# Mutating a nanobody against a HigA family antidote protein

The target is an addiction module antidote protein of the HigA family, from Burkholderiales.

Target sequence: MITMHPGEYLQVSYMEPHGLTQKDLAASLGVSTAAVSRLLAGKSDLSPEMAVRLQLVFGRSAESWMSMQTSHSLALAKAALDPASVRPIFLGEKDAA

Starting nanobody, numbered sequentially along the chain: EVQLVESGGGTVQPGGSLRLSCEVSGTISSINAMGWDRQAPGKQRELVATITSTGSIYYADSVKGRFAISRDKDKNTVYLEMNNLKPEDTAVYYCDVPVTLPRTGAIRDSWGQGTQVTVSS

Predicted structure:
């Protein structure tokens, strides 16, 4: 149940078809090439600030970028968690003893 | 210049199904992703699903398991099969493609006119 990391979407959908380099993207976004490299490699989460920068550069809403990141992060967390290690909290009505 | 034409919308009862399609034509740069956004009255436009040329897919959590995106690379056509439709799926659905704008060379998402989907009794 692995969903696409927004860095992959950015690389495949916006950079590769148009020959956009990491250097050019970093310059347009106003961030370091290291920040871009980590995002594209899926080594960092896409932050709300980055989502706003991407909206300004490409037009796709910041909310769309954040939803993609959230879905990816949740899919990873769900895959890693043993559901048997967690259980509901059940609080008694009152102290009967 | 790129043209996107959405079709397949309509009115259905809850639990119903619709199949949307979008054809992209005109002067086209490489297209590595095609997708669907939707906008309900009074709400922000929302990314619903996208599919890349490498086969990677994203679905919004609200539509997972009910919607299926696919593309026909030969025709630059993307489809959205919508099943078990709910009233909250009511929206105008837009096809989306990131393209290079011819005048400026800027890379921007482009959308069609949209197709209305209405889910109500």
């Amino acid at each position: 149940m692995i969903t696409m990391h927004p860095g992959e979407y950015l690389q495949v959908s916006y950079m590769e078809p148009h020959g956009l380099t990491q250097k050019d993207l970093a310059a347009s976004l106003g961030v370091s090439t290291a920040a871009v490299s980590r995002l594209l490699a899926g080594k960092s989460d896409l932050s709300p600030e980055m989502a706003v920068r991407l909206q300004l550069v490409f037009g796709r809403s910041a909310e769309s970028w954040m939803s993609m990141q959230t879905s990816h992060s949740l899919a990873l967390a769900k895959a890693a968690l043993d559901p048997a290690s967690v259980r509901p909290i059940f609080l008694g009505e009152k102290d009967a003893a | 210049e790129v043209q996107l034409v959405e079709s397949g919308g309509g009115t259905v009862q809850p639990g119903g199904s619709l199949r949307l399609s979008c054809e992209v034509s005109g002067t086209i740069s490489s297209i590595n992703a095609m997708g669907w956004d939707r906008q309900a009255p009074g709400k922000q436009r929302e990314l619903v699903a996208t599919i890349t040329s490498t086969g990677s897919i994203y679905y919004a959590d609200s539509v997972k398991g009910r919607f299926a995106i696919s593309r026909d690379k030969d025709k630059n056509t993307v489809y959205l099969e919508m099943n078990n439709l709910k009233p909250e799926d009511t929206a105008v659905y837009y096809c989306d493609v990131p393209v290079t704008l011819p005048r400026t060379g800027a890379i921007r998402d482009s959308w069609g006119q949209g197709t209305q989907v209405t889910v109500s009794s």

None of these binders has been made or assayed, so every structure and binding effect is a prediction.

## Round 1: aspartate in place of Pro98

With aspartate in place of Pro98 in CDR3, the nanobody is predicted to bind much worse. The proline rests against the target's helical Ser13 and Tyr14, while the mutant has no reliable bound model. Burying a charge there could be costly. The starting design remains the parent.

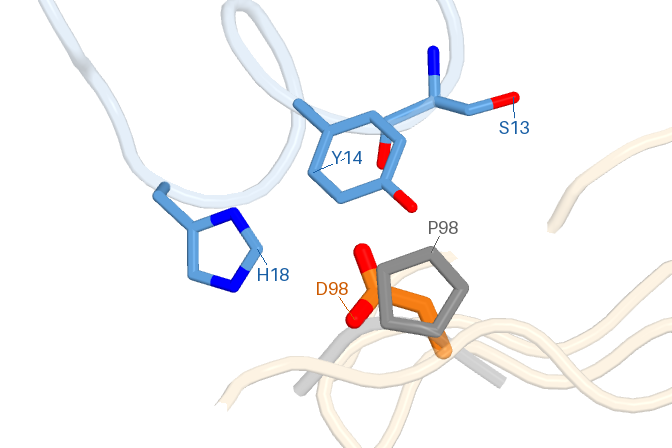
Aspartate in place of Pro98 near target Ser13, Tyr14 and His18, with the old side chain gray, the new one orange and target residues blue. Dashes in these pictures mark polar contacts in a single prediction; the discussion ignores those that don't recur across predictions.

## Round 2: asparagine in place of Ile57, histidine in place of Tyr59

Asparagine in place of Ile57 and histidine in place of Tyr59, both in CDR2, are together predicted to be neutral. Ile57 only grazes target Thr3 and Met4, whereas Asn57 forms a main-chain hydrogen bond with Met4. Position 59 stays marginal to target Ser71. Elsewhere, hydrogen bonds to the target backbone are lost at Val12 and Phe58 and gained at Val57, so the changes may cancel. Neither mutation is kept.

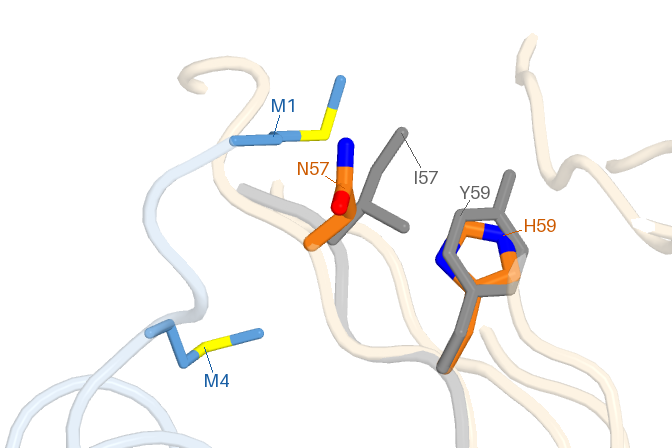
Asparagine in place of Ile57 and histidine in place of Tyr59, with target Met1 and Met4.

## Round 3: leucine in place of Pro98

Leucine in place of Pro98 is expected to reduce affinity sharply. No convincing complex emerges, so hydrophobicity alone apparently cannot replace the compact ring against target Ser13 and Tyr14.

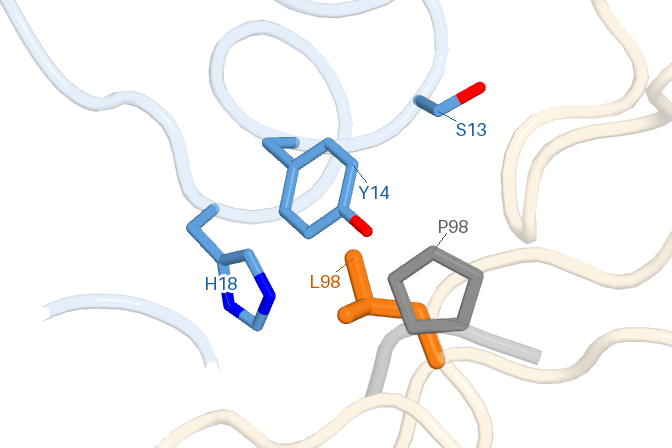
Leucine in place of Pro98, beside target Ser13, Tyr14 and His18.

## Round 4: glycine in place of Pro98

Glycine in place of Pro98 is predicted to destabilize the complex severely. There is no dependable pose to inspect, but glycine removes the ring that meets target Ser13 and Tyr14, and probably loosens the CDR3 backbone too.

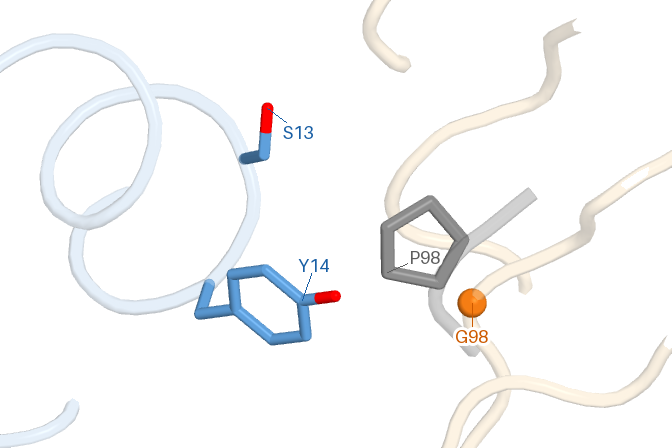
Glycine in place of Pro98, beside target Ser13 and Tyr14.

## Round 5: glutamine in place of Pro98

Glutamine in place of Pro98 is predicted to be strongly deleterious. Again the nanobody cannot be placed with confidence. A long, flexible amide seems a poor match for the target surface at Ser13 and Tyr14, and the parent keeps its proline.

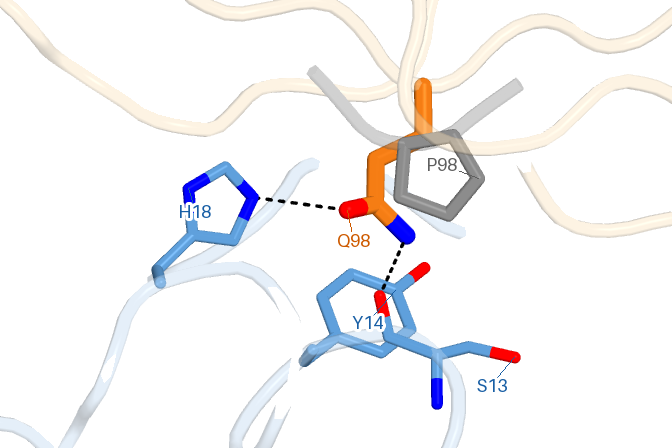
Glutamine in place of Pro98, with target Ser13, Tyr14 and His18.

## Round 6: aspartate in place of Ile57, tryptophan in place of Asp96

The design with aspartate in place of Ile57 and tryptophan in place of Asp96 is predicted to bind worse. Trp96 lies against target Tyr9 and Arg60 but gives up the aspartate's salt bridge to Arg60, and Asp57 only skims target Met1 and Met4. The binder's Asn32, Leu47 and Ser56 also lose contacts, although its Tyr58 gains a hydrogen bond to target Ser67. The lost charge pair is a plausible cause, but the mutations cannot be separated, and both are dropped.

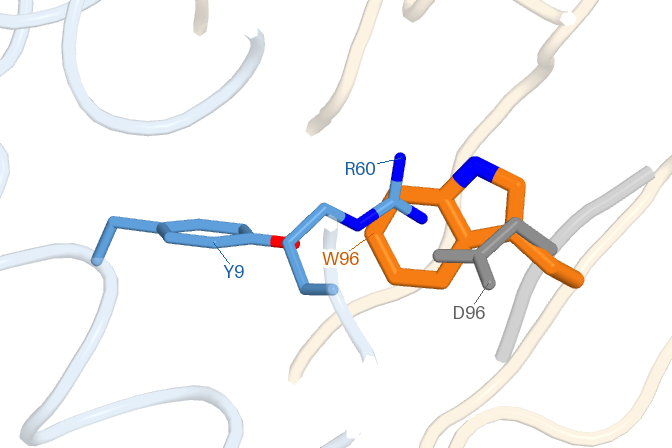
Tryptophan in place of Asp96, with target Tyr9 and Arg60.

## Round 7: methionine in place of Ser30, leucine in place of Pro98

Combining methionine in place of Ser30 with leucine in place of Pro98 is expected to reduce affinity greatly. Ser30, in CDR1, hardly reaches target Pro17, and the double mutant has no trustworthy pose. Leucine alone has a similar effect, so this says little about methionine.

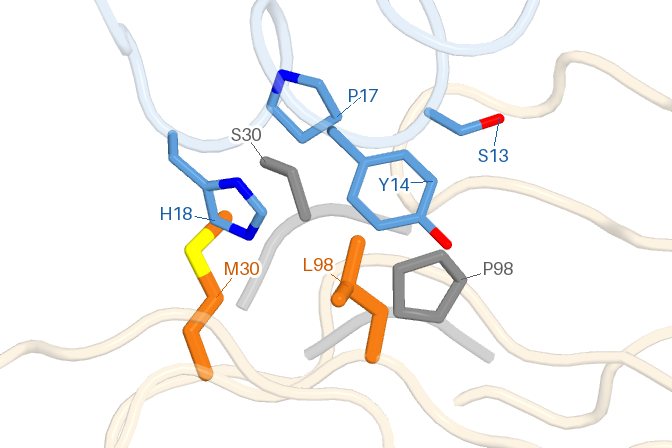
Leucine in place of Pro98 and methionine in place of Ser30, with target Ser13, Tyr14, Pro17 and His18.

## Round 8: glutamate in place of Thr50

With glutamate in place of Thr50 in CDR2, the nanobody is predicted to bind far worse. The threonine sits against target Tyr9. Glutamate keeps that contact, hydrogen bonds to Tyr9, reaches target Met4 and forms a salt bridge with target Arg60. Meanwhile, binder Leu47 loses its packing against Arg60, as does binder Asp109 against target Tyr14. These contacts do not readily explain so large a penalty; perhaps stripping water from the carboxylate costs more than the new bonds repay.

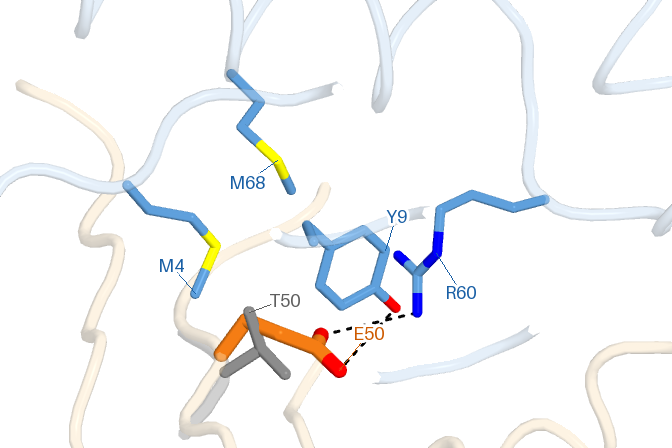
Glutamate in place of Thr50, among target Met4, Tyr9, Arg60 and Met68.

## Round 9: serine in place of Ala33

Serine in place of Ala33 in CDR1 is predicted to be beneficial. Alanine simply touches target Ser13, and serine adds a hydrogen bond to it with little extra bulk. The binder's Arg108 also gains a hydrogen bond to the backbone of target Leu56. These polar contacts may account for the gain in this background, and the mutant becomes the parent.

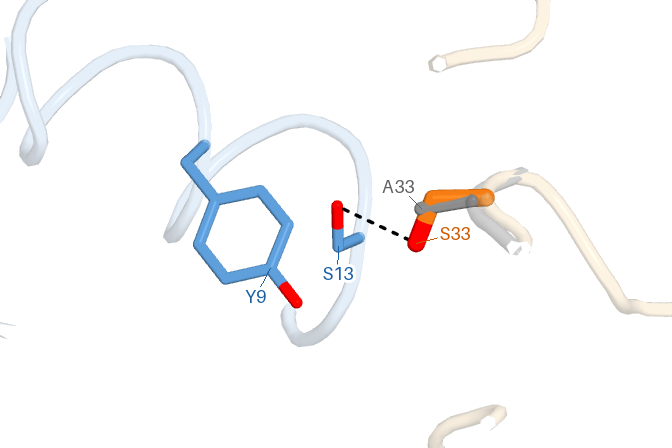
Serine in place of Ala33, with target Tyr9 and Ser13.

## Round 10: valine in place of Pro98

Valine in place of Pro98 is predicted to destabilize the complex. In this parent the proline meets target Tyr14, and valine covers both Ser13 and Tyr14. Its surroundings shift, however: binder Asn32 moves from target Val12 to Ser13, Ser33 gains a hydrogen bond to target Tyr9, and framework Asp37 loses its salt bridge to target Arg60. Valine seems to fit without reproducing the geometry that proline sets, and Pro98 stays.

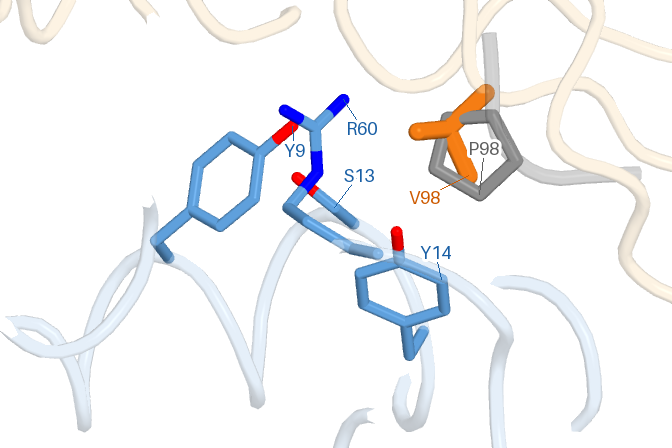
Valine in place of Pro98, with target Tyr9, Ser13, Tyr14 and Arg60.

## Round 11: tyrosine in place of Asn32, threonine in place of Ile57

Tyrosine in place of Asn32, paired with threonine in place of Ile57, is expected to reduce affinity. Asn32 hydrogen bonds to the backbone of target Val12 and nestles against Val12 and Pro17, while tyrosine finds no lasting contact. Thr57 remains as peripheral as isoleucine. Losing the Asn32 contacts is the likelier cause, though the pair does not isolate it.

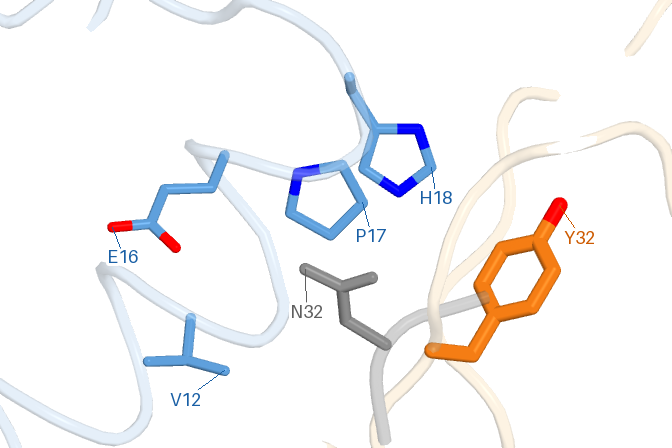
Tyrosine in place of Asn32, near target Val12, Glu16, Pro17 and His18.

## Round 12: arginine in place of Thr54, glutamine in place of Asp109

With arginine in place of Thr54 and glutamine in place of Asp109, the nanobody is predicted to bind better. Thr54 in CDR2 only brushes target Glu8, but arginine extends across target Val12 to form a salt bridge with Glu16. In CDR3, Gln109 preserves the hydrogen bond to target Tyr14 and the main-chain bond to Phe58. It still lies against target Arg60, although the salt bridges from binder positions 109 and 37 to that arginine disappear. Either mutation could supply the gain, and both enter the parent.

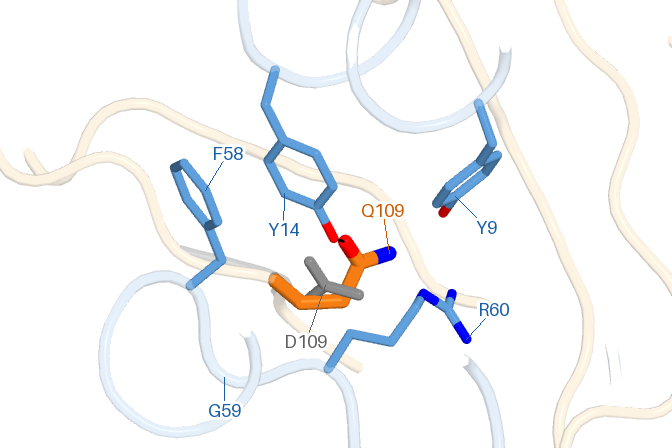
Glutamine in place of Asp109, with target Tyr9, Tyr14, Phe58, Gly59 and Arg60.

## Round 13: tryptophan in place of Ile57

Tryptophan in place of Ile57 is expected to enhance affinity. Where isoleucine scarcely meets the target's N-terminal segment, tryptophan lies along Met1, Ile2 and Thr3, with backbone hydrogen bonds to Thr3 and Met4. The broad indole probably steadies this loop against CDR2. Trp57 is carried forward.

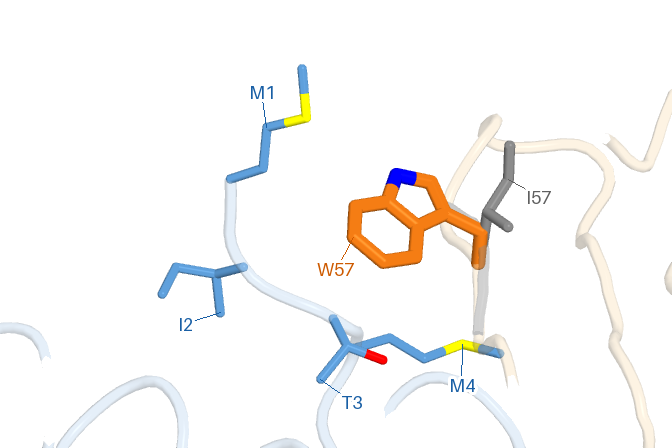
Tryptophan in place of Ile57, with target Met1, Ile2, Thr3 and Met4.

## Round 14: tyrosine in place of Trp57, valine in place of Ile107

Tyrosine in place of Trp57 and valine in place of Ile107 are jointly predicted to be deleterious. Tyrosine retains target Met1 and the main-chain bond to Met4 but lets go of Ile2 and Thr3. In CDR3, valine still touches target His18 and Phe58 but falls short of Tyr14 and Leu20. Both smaller side chains give up packing, so either may contribute, and neither is kept.

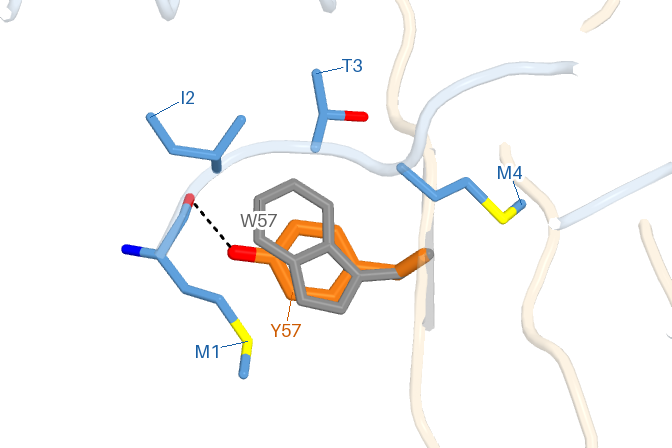
Tyrosine in place of Trp57, with target Met1, Ile2, Thr3 and Met4.

## Round 15: threonine in place of Trp57

The mutant with threonine in place of Trp57 is predicted to bind worse. The packing and backbone bonds along the target's N-terminus give way to glancing contact with Thr3 and Met4. A new hydrogen bond from binder Lys64 to target Ser71 apparently does not compensate, which supports a role for the large ring.

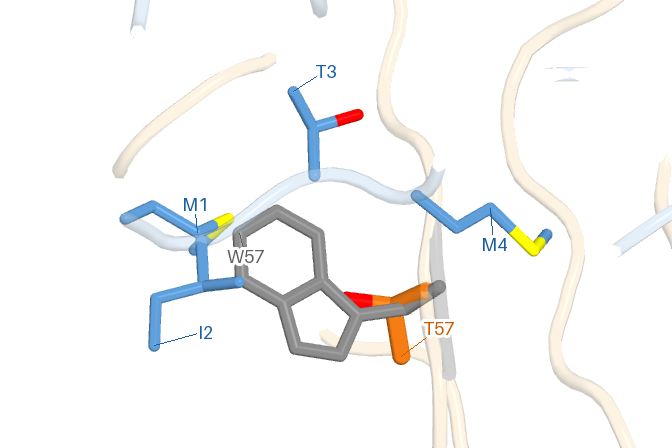
Threonine in place of Trp57, with target Met1, Ile2, Thr3 and Met4.

## Round 16: alanine in place of Ser33

Restoring alanine in place of Ser33 is predicted to be neutral. The hydrogen bond to target Ser13 goes, but alanine fits against target Tyr9 and Ser13, and binder Gln109 gains a hydrogen bond to Tyr9. Serine's earlier advantage therefore seems to depend on the surrounding sequence. The parent retains Ser33.

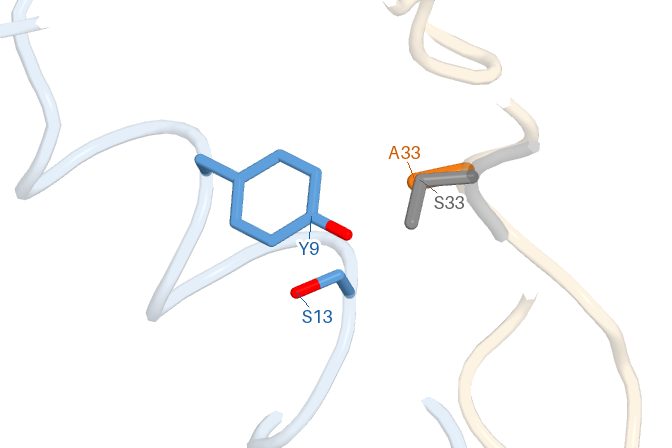
Alanine in place of Ser33, with target Tyr9 and Ser13.

## Round 17: isoleucine in place of Ser56

Isoleucine in place of Ser56 is predicted to destabilize the complex greatly. Serine touches target Met4 and hydrogen bonds to Glu8; isoleucine touches both but has no hydroxyl to offer the carboxylate. Nearby, binder Thr52 loses Met4, and Trp57 loses its packing and backbone bond with target Thr3. The branched side chain probably crowds the N-terminal segment away from CDR2, and Ser56 stays.

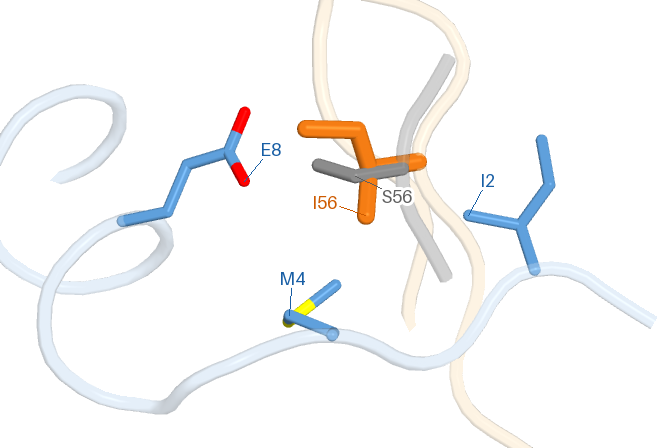
Isoleucine in place of Ser56, with target Ile2, Met4 and Glu8.

## The resulting design

The best design is the parent from round 13, which is predicted to bind far better than the starting nanobody, with a confidently modelled interface. It carries serine in place of Ala33, arginine in place of Thr54, tryptophan in place of Ile57 and glutamine in place of Asp109.

Final sequence: EVQLVESGGGTVQPGGSLRLSCEVSGTISSINSMGWDRQAPGKQRELVATITSRGSWYYADSVKGRFAISRDKDKNTVYLEMNNLKPEDTAVYYCDVPVTLPRTGAIRQSWGQGTQVTVSS

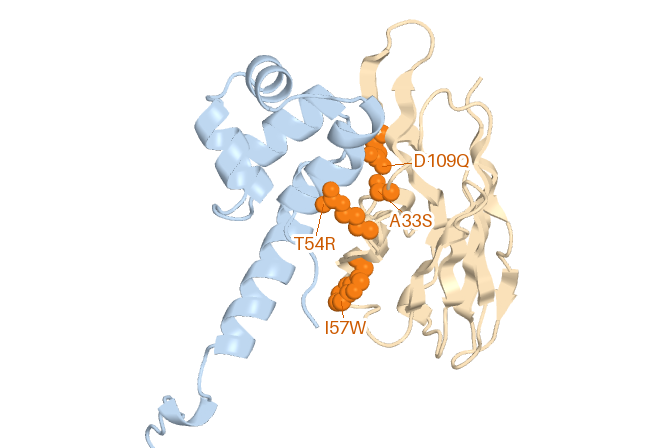
The whole final complex, with the target pale blue, the binder pale orange and the side chains that differ from the start as orange spheres.

## What this target wants from a binder

Against the target helix bearing Tyr9, Val12, Ser13 and Tyr14, the predictions favor compact binder residues: proline at 98, threonine at 50, serine or alanine at 33, and probably asparagine at 32. Along the target's N-terminus they favor tryptophan at binder position 57, next to a small hydrogen-bonding serine at 56.

The evidence from paired mutations is less direct. It points to arginine at binder position 54 reaching target Glu16, aspartate at 96 pairing with target Arg60, and isoleucine at 107 covering target Tyr14, His18, Leu20 and Phe58. Binder position 109 can keep its hydrogen bonds without a charge.

The predictions argue most strongly against replacing the binder's Pro98, putting glutamate at 50 or putting isoleucine at 56, and they also disfavor shrinking Trp57. Extra contacts alone do not ensure better predicted binding; the favored mutations add them while leaving the neighboring packing largely intact.